# Nanobody variants against a Clostridium HIRAN domain-containing protein

Target, a HIRAN domain-containing protein from Clostridium: MDKNKHFLINLDNGGGIIRHIKNGSLGLPFNDEIYLLTVKVSGIKYYLEELSTKIKHKDKIILIREPENKYDKYAISVLNVKNEKIGYVPRDKNKIFSRIMDGGKVLTGEIRFIETYENGIDEIWIKIIMKDF

Starting nanobody binder, numbered sequentially: QWQLVESGGGLVQAGGSLRLSCTASGFPVSMIIMGWYRQTAGNEREWVAFIDDDGNKDYADSVEGRFTISRDNAKNTVYLQMNSLKPEDTAVYYCAALPGGRGRSGGFPYWGQGTPVTVSS

Folding the sequences together gives this model.
Amino acid sequence: MDKNKHFLINLDNGGGIIRHIKNGSLGLPFNDEIYLLTVKVSGIKYYLEELSTKIKHKDKIILIREPENKYDKYAISVLNVKNEKIGYVPRDKNKIFSRIMDGGKVLTGEIRFIETYENGIDEIWIKIIMKDF
Amino acid sequence: QWQLVESGGGLVQAGGSLRLSCTASGFPVSMIIMGWYRQTAGNEREWVAFIDDDGNKDYADSVEGRFTISRDNAKNTVYLQMNSLKPEDTAVYYCAALPGGRGRSGGFPYWGQGTPVTVSS
């Protein structure tokens, strides 16, 4: 679990973690994408009909802080790469992500899965990834 | 701290070619979704192309087959090669970084200043 240094596989004391971190072999410093959480996008029913393209698995998404949002100062909107809104990060999970973004870290994401029900898309789930650079 | 500077715009005849450049500072273009947009007077900015952090590319229907987005990570620069230009391609072209937000700065995507392109008949 020590991530402050680039390191090779260490075979003793907690060593299984070190092999795990390098994912197979001797490599360059761990590249700094950190998976944070998969969340259901809130409010999609208000936006789906306005999208110019269909949403699909692994589509990249953009997270935008809305600090001026009248209803939630921690609001984070979810957009596609064409800058069209899809919905929001859920209210019950957005505070930590908003603080990470406000602290200067880049969060990115992509569609992890889409659930469909009788009349089309019912749920959109995105994974949220922190870029460390 | 993040900056995008576009260049390469100008006047060109229909059927001609132009290459736009967008040099970034403050972040590596290889780790961020980068895009090109364009805008005509009185209209919203229109998406043209993107290149994502995995190298996948996509284009608006109106430019597919004619425009190519690419990047040079060593120069921290994204390009838009525009071939077979038409008068309808006349616009101000903006480079954009699509990181999802940095702090409370808002104003995402991050935009460059724009570079005008005029395609004459």
């Amino acid at each position: 679990m020590d991530k402050n240094k680039h390191f090779l596989i260490n075979l003793d004391n907690g060593g299984g973690i070190i092999r795990h971190i390098k994912n197979g072999s001797l490599g360059l410093p761990f590249n700094d994408e950190i998976y944070l959480l998969t969340v259901k996008v809130s409010g999609i029913k208000y936006y789906l009909e306005e999208l110019s393209t269909k949403i699909k698995h692994k589509d990249k998404i953009i997270l935008i802080r809305e600090p001026e949002n009248k209803y939630d100062k921690y609001a984070i909107s979810v957009l596609n790469v064409k800058n069209e809104k899809i919905g929001y990060v859920p209210r019950d999970k957005n505070k930590i992500f908003s603080r990470i973004m406000d602290g200067g870290k880049v969060l990115t994401g992509e569609i992890r899965f889409i659930e469909t029900y009788e009349n089309g898309i019912d749920e959109i789930w995105i994974k949220i990834i922190m870029k460390d650079f | 701290q993040w900056q995008l500077v576009e260049s390469g715009g100008g006047l060109v005849q229909a059927g001609g070619s132009l290459r736009l450049s967008c040099t970034a500072s403050g972040f590596p273009v290889s780790m961020i979704i980068m895009g090109w947009y364009r805008q005509t007077a009185g209209n919203e900015r229109e998406w043209v192309a993107f290149i994502d952090d995995d190298g996948n590319k996509d284009y608006a229907d109106s430019v597919e087959g004619r425009f190519t987005i690419s990047r040079d990570n060593a120069k921290n620069t994204v390009y838009l090669q525009m071939n077979s230009l038409k008068p309808e391609d006349t616009a101000v072209y903006y480079c954009a970084a699509l990181p999802g937000g940095r702090g409370r700065s808002g104003g995402f995507p991050y935009w460059g200043q724009g570079t005008p392109v005029t395609v004459s008949s």

All structures and binding effects here are computed, not measured.

## CDR2 and CDR1 at the target's C terminus

Problem: Binder D53 forms salt bridges with target K60 and K131, close to the target's acidic E33. Does D to A at position 53 disrupt association?

Solution: Yes, predicted association is disrupted relative to the start. The variant has no reliable pose. Losing the salt bridges probably outweighs any relief from charge repulsion.

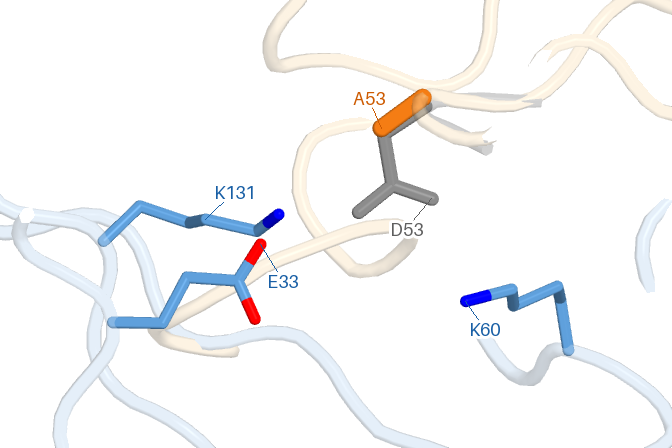
D to A at position 53, with the old side chain gray, the new one orange, and target E33, K60 and K131 blue. Here and below, any dashes link polar atoms that lie close in one sampled model; the description keeps to bonds found in a majority of the models.

Problem: Binder F27, P28 and I32 rest against target F133, while binder G101 shares a backbone hydrogen bond with target L63. Classify binding as increased, decreased or unchanged after F to L at position 27, P to W at 28, I to W at 32 and G to D at 101.

Solution: Predicted binding is decreased, and placement is uncertain. The tryptophans may crowd the interface, but no single replacement can be blamed.

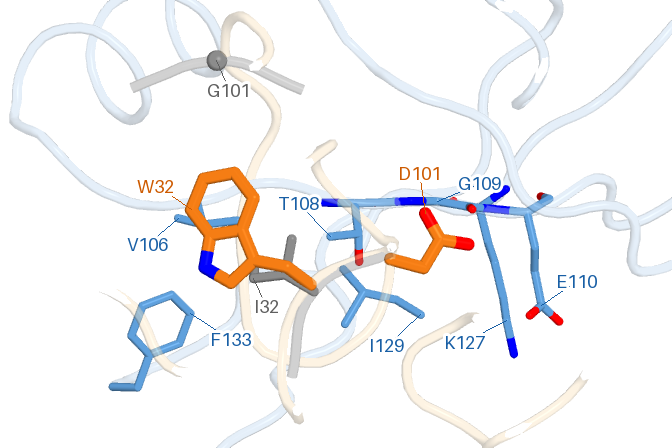
G to D at position 101 and I to W at 32, with target V106, T108 and F133.

Problem: Tell me whether F to V at position 27, where the ring meets target F133, gains or loses affinity.

Solution: It loses predicted affinity and yields no dependable pose. Valine is probably too short to replace the contact between aromatic rings.

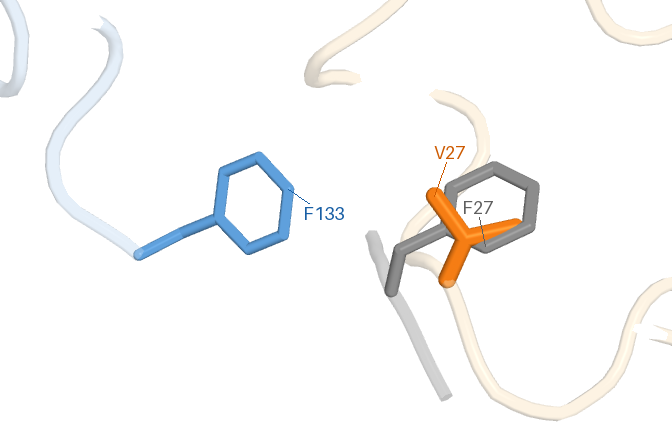
F to V at position 27, with target F133.

Problem: Binder M31 lies against target K131 and F133. Could M to I at position 31 give a tighter hold?

Solution: No, the modelled hold is looser, with no clear pose. Branched isoleucine may fit poorly where flexible methionine can bend.

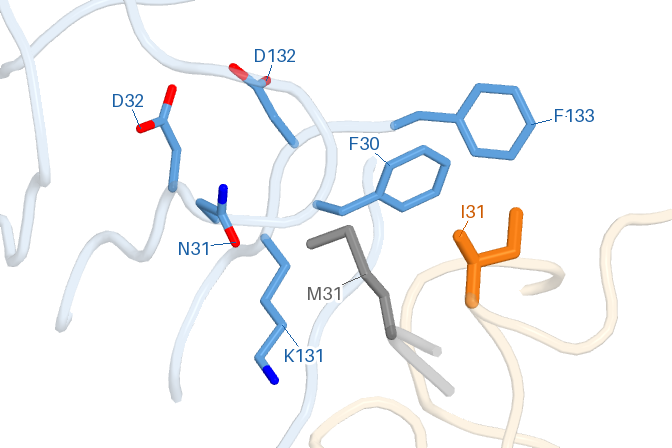
M to I at position 31, with target N31, K131 and F133.

Problem: Does M to D at position 31, beside the same target residues, disrupt association?

Solution: Yes, computed association is disrupted, and the new contacts are uncertain. Despite the nearby lysine, this site seems to prefer a long nonpolar chain to a short acid.

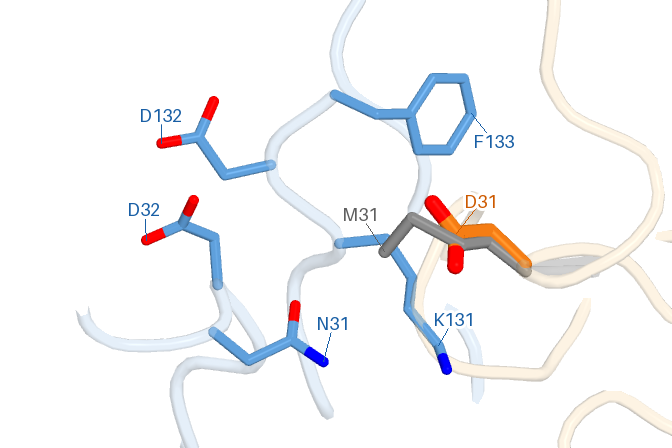
M to D at position 31, with target D32, K131 and F133.

## CDR3 and the edge of CDR1

Problem: Binder P99 touches target V106. Classify the effect of P to V at position 99 on binding.

Solution: Predicted binding is increased, making this the best design so far. V99 still touches target V106, binder L98 gains contact with target V81, and binder G100 forms a backbone hydrogen bond with target L63. Removing proline's constraint may let the loop settle.

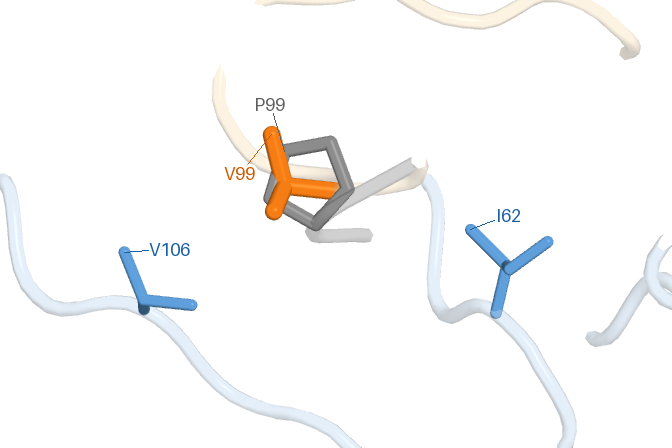
P to V at position 99, with target I62 and V106.

Problem: Binder I33 contacts target K60 and V81. Tell me whether I to V at position 33 gains or loses affinity.

Solution: It gains predicted affinity and is carried forward. V33 touches only target K60, while the backbone of binder M31 gains a hydrogen bond to target K131. The smaller side chain may let CDR1 sit closer.

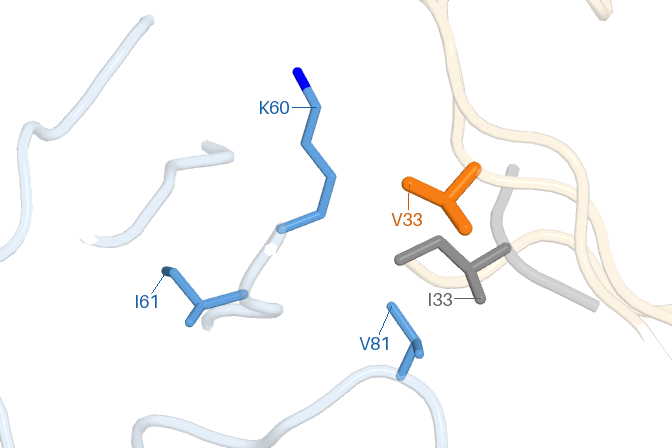
I to V at position 33, with target K60, I61 and V81.

Problem: Binder V99 sits against target V106. Could V to P at position 99 tighten the hold now that binder V33 is present?

Solution: No, a looser hold is predicted, so valine stays. Proline meets target I62 instead, and binder V33 reaches target V81. Proline's rigidity again seems ill suited to this loop.

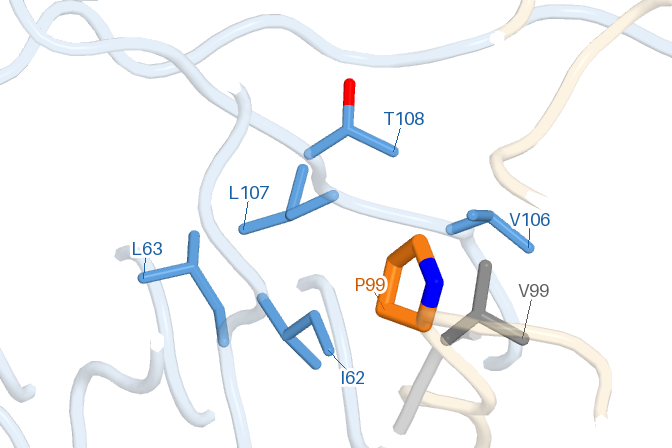
V to P at position 99, with target I62, L63 and V106.

Problem: Binder S105 hydrogen-bonds to target E68. Does S to K at position 105 disrupt association?

Solution: No, predicted association is essentially unaffected, and the best design so far keeps serine. Lysine finds no lasting partner, suggesting that the hydrogen bond contributes little.

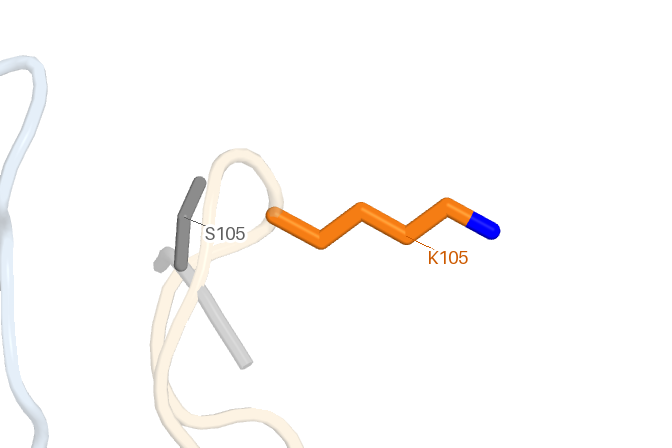
S to K at position 105, with no target residue near enough to draw.

## CDR1 and its neighbouring loops

Problem: Binder F27 still leans on target F133. Classify the effect of F to D at position 27 on binding.

Solution: Computed binding is greatly decreased, and no trustworthy pose emerges. A charged carboxylate is probably costly to bury against an aromatic ring.

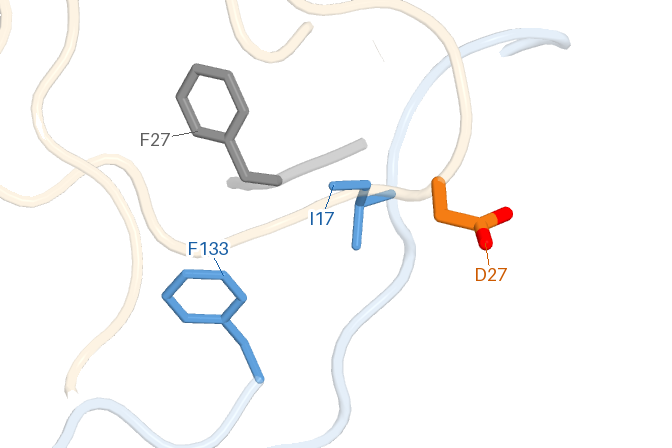
F to D at position 27, with target I17 and F133.

Problem: Binder F27, V33, V99 and S105 contact target F133, K60, V106 and E68, respectively. Tell me whether affinity rises or falls with F to M at position 27, V to Y at 33, V to L at 99 and S to L at 105.

Solution: Predicted affinity falls. M27 retains target F133, while Y33 touches target K60, I62, V81 and T108 and hydrogen-bonds to the backbone of target G109. However, the pose shifts: L99 only grazes the target, L105 has no stable contact, and binder L98 leaves target V81. Bulky tyrosine may displace the binder, though its effect is not isolated.

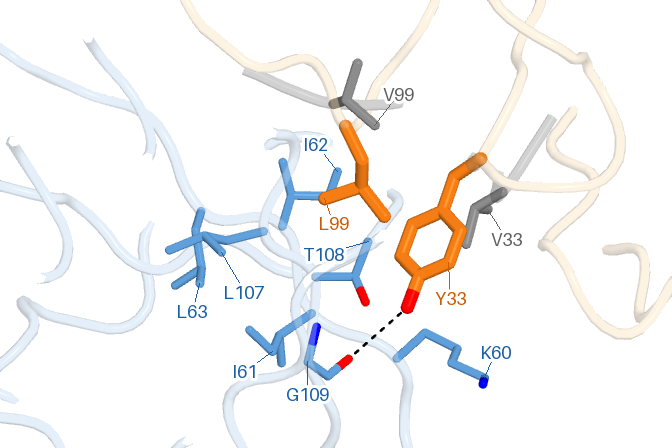
V to Y at position 33 and V to L at 99, with target K60, I62 and T108.

Problem: Binder M31 contacts target D32, K131 and F133, and binder D53 pairs with target K60 and K131. Binder L98 touches target I62 and V81, and binder G107 skims target I64. Could M to K at position 31, D to Q at 53, L to T at 98 and G to W at 107 tighten the hold?

Solution: No, the modelled hold is far looser, without a credible pose. Lost salt bridges and poorer nonpolar packing may both contribute.

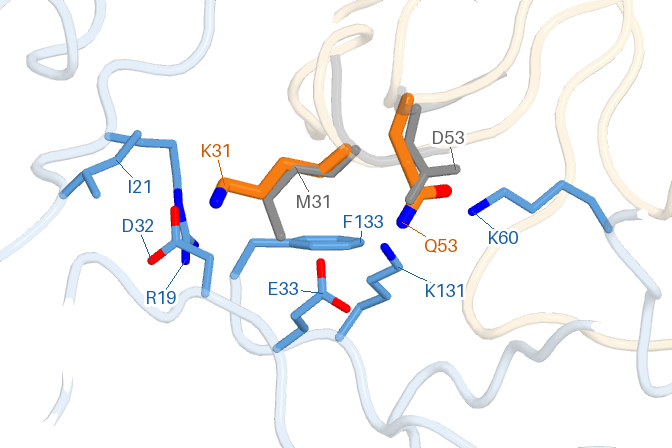
M to K at position 31 and D to Q at 53, with target K60, K131 and F133.

Problem: Binder I32 touches target F133, binder G107 skims target I64, and binder G26 and P109 lack steady partners. Does combining G to Y at position 26, I to F at 32, G to E at 107 and P to G at 109 disrupt association?

Solution: No, predicted association is promoted, and all four replacements carry forward. F32 spans target V106, T108, K131 and F133. Y26 brushes target F133, E107 brushes target I64, and binder G109 stays free. Binder R104 now meets target P67 and D102, near the like-charged target R65, while binder L98 and V99 lose target I62 and V106, respectively. Broader packing by F32 plausibly helps, but the gain belongs to the set.

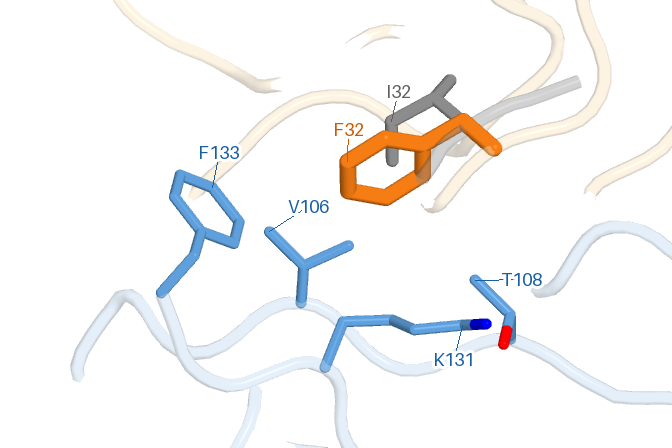
I to F at position 32, with target V106, T108, K131 and F133.

## The middle of CDR3

Problem: Binder G103 shares a backbone hydrogen bond with target M101, binder R104 forms a salt bridge with target D102, and binder Y26 and E107 make glancing contacts. Classify binding after Y to G at position 26, G to P at 103, R to S at 104 and E to D at 107.

Solution: Predicted binding is greatly decreased. G26 and D107 still graze the target, but P103 and S104 disengage, and binder F108 loses target I64 and L79. Together the replacements probably unseat CDR3.

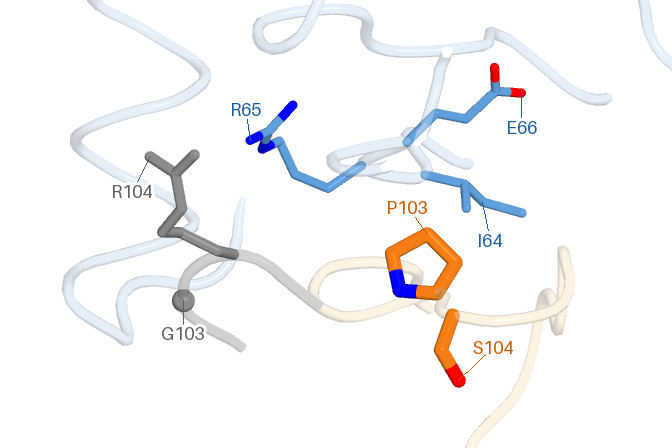
G to P at position 103 and R to S at 104, with target I64, R65 and E66.

Problem: Tell me whether G to Y at position 103, where the backbone bonds to target M101, gains or loses affinity.

Solution: It loses predicted affinity heavily and cannot be placed reliably. The loop may need glycine's small size or backbone freedom.

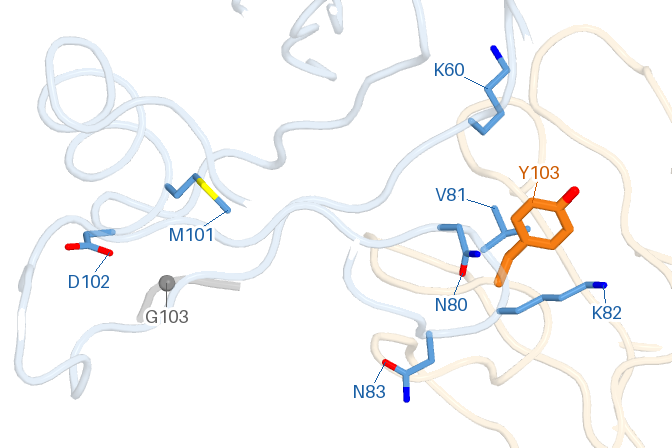
G to Y at position 103, with target V81, M101 and D102.

## Aromatic side chains in CDR1 and CDR3

Problem: Binder F27, M31 and F32 surround target F133, and binder L98 touches target V81. Could F to S at position 27, M to V at 31, F to W at 32 and L to Q at 98 tighten the hold?

Solution: No, a much looser hold is predicted, with the pose unresolved. Altering several nonpolar contacts at once likely spoils the fit, though their shares cannot be separated.

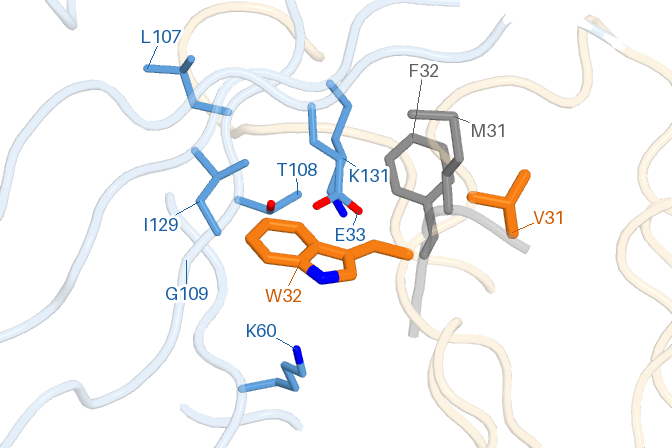
F to W at position 32 and M to V at 31, with target K60, T108 and K131.

Problem: Binder F32 covers target V106, T108, K131 and F133. Does F to Q at position 32 disrupt association?

Solution: Yes, computed association is severely disrupted, leaving no convincing pose. Polar glutamine probably cannot supply the ring's broad hydrophobic face.

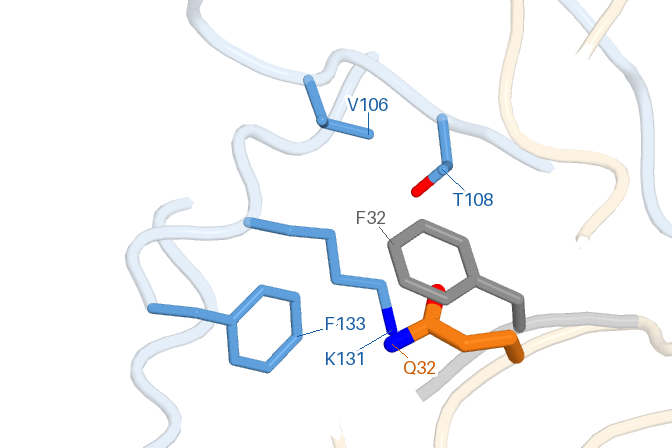
F to Q at position 32, with target V106, T108, K131 and F133.

Problem: Binder F108 nestles among target I62, I64, L79, V81 and N83. Classify the effect of F to L at position 108 on binding.

Solution: Predicted binding is decreased. Leucine keeps only target I62 and N83, and binder R104 loses its packing against target P67 and D102. The larger ring seems both to fill this patch and to steady the loop.

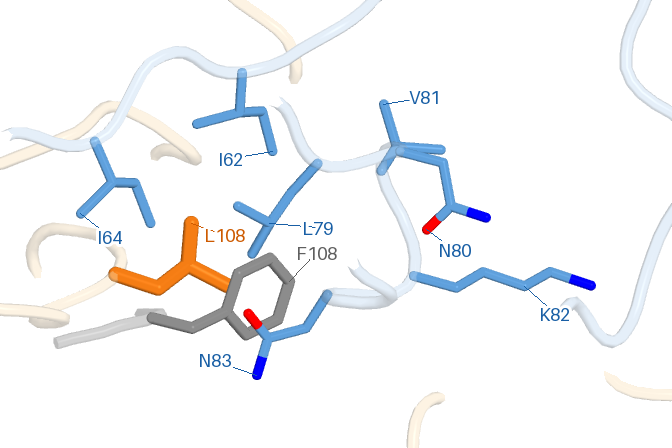
F to L at position 108, with target I62, I64, L79, V81 and N83.

## The whole interface

The best design overall carries Y26, F32, V33, V99, E107 and G109, and its predicted binding is far better than the start's.

Its sequence: QWQLVESGGGLVQAGGSLRLSCTASYFPVSMFVMGWYRQTAGNEREWVAFIDDDGNKDYADSVEGRFTISRDNAKNTVYLQMNSLKPEDTAVYYCAALVGGRGRSGEFGYWGQGTPVTVSS

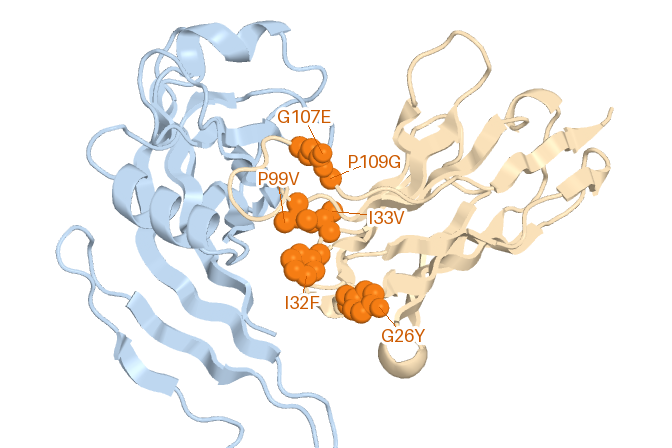
The final complex, with the target pale blue, the binder pale orange, and side chains that differ from the start as orange spheres.

The predictions favor a binder that covers two largely nonpolar patches. Around target F133, they favor phenylalanine at binder positions 27 and 32 and flexible methionine at 31. Over target I62, I64, L79 and V81, they favor phenylalanine at binder position 108.

Beside these patches, they favor acidic binder D53 facing target K60 and K131, valine at binder positions 33 and 99, and glycine at 103 against target M101. Binder R104 may help by pairing with target D102, although it is never replaced alone, while binder position 105 tolerates lysine.

The predictions argue against shrinking the binder's contacting phenylalanines or making them polar, removing the charge at 53, and placing a branched or charged side chain at 31, proline at 99 or bulk at 103.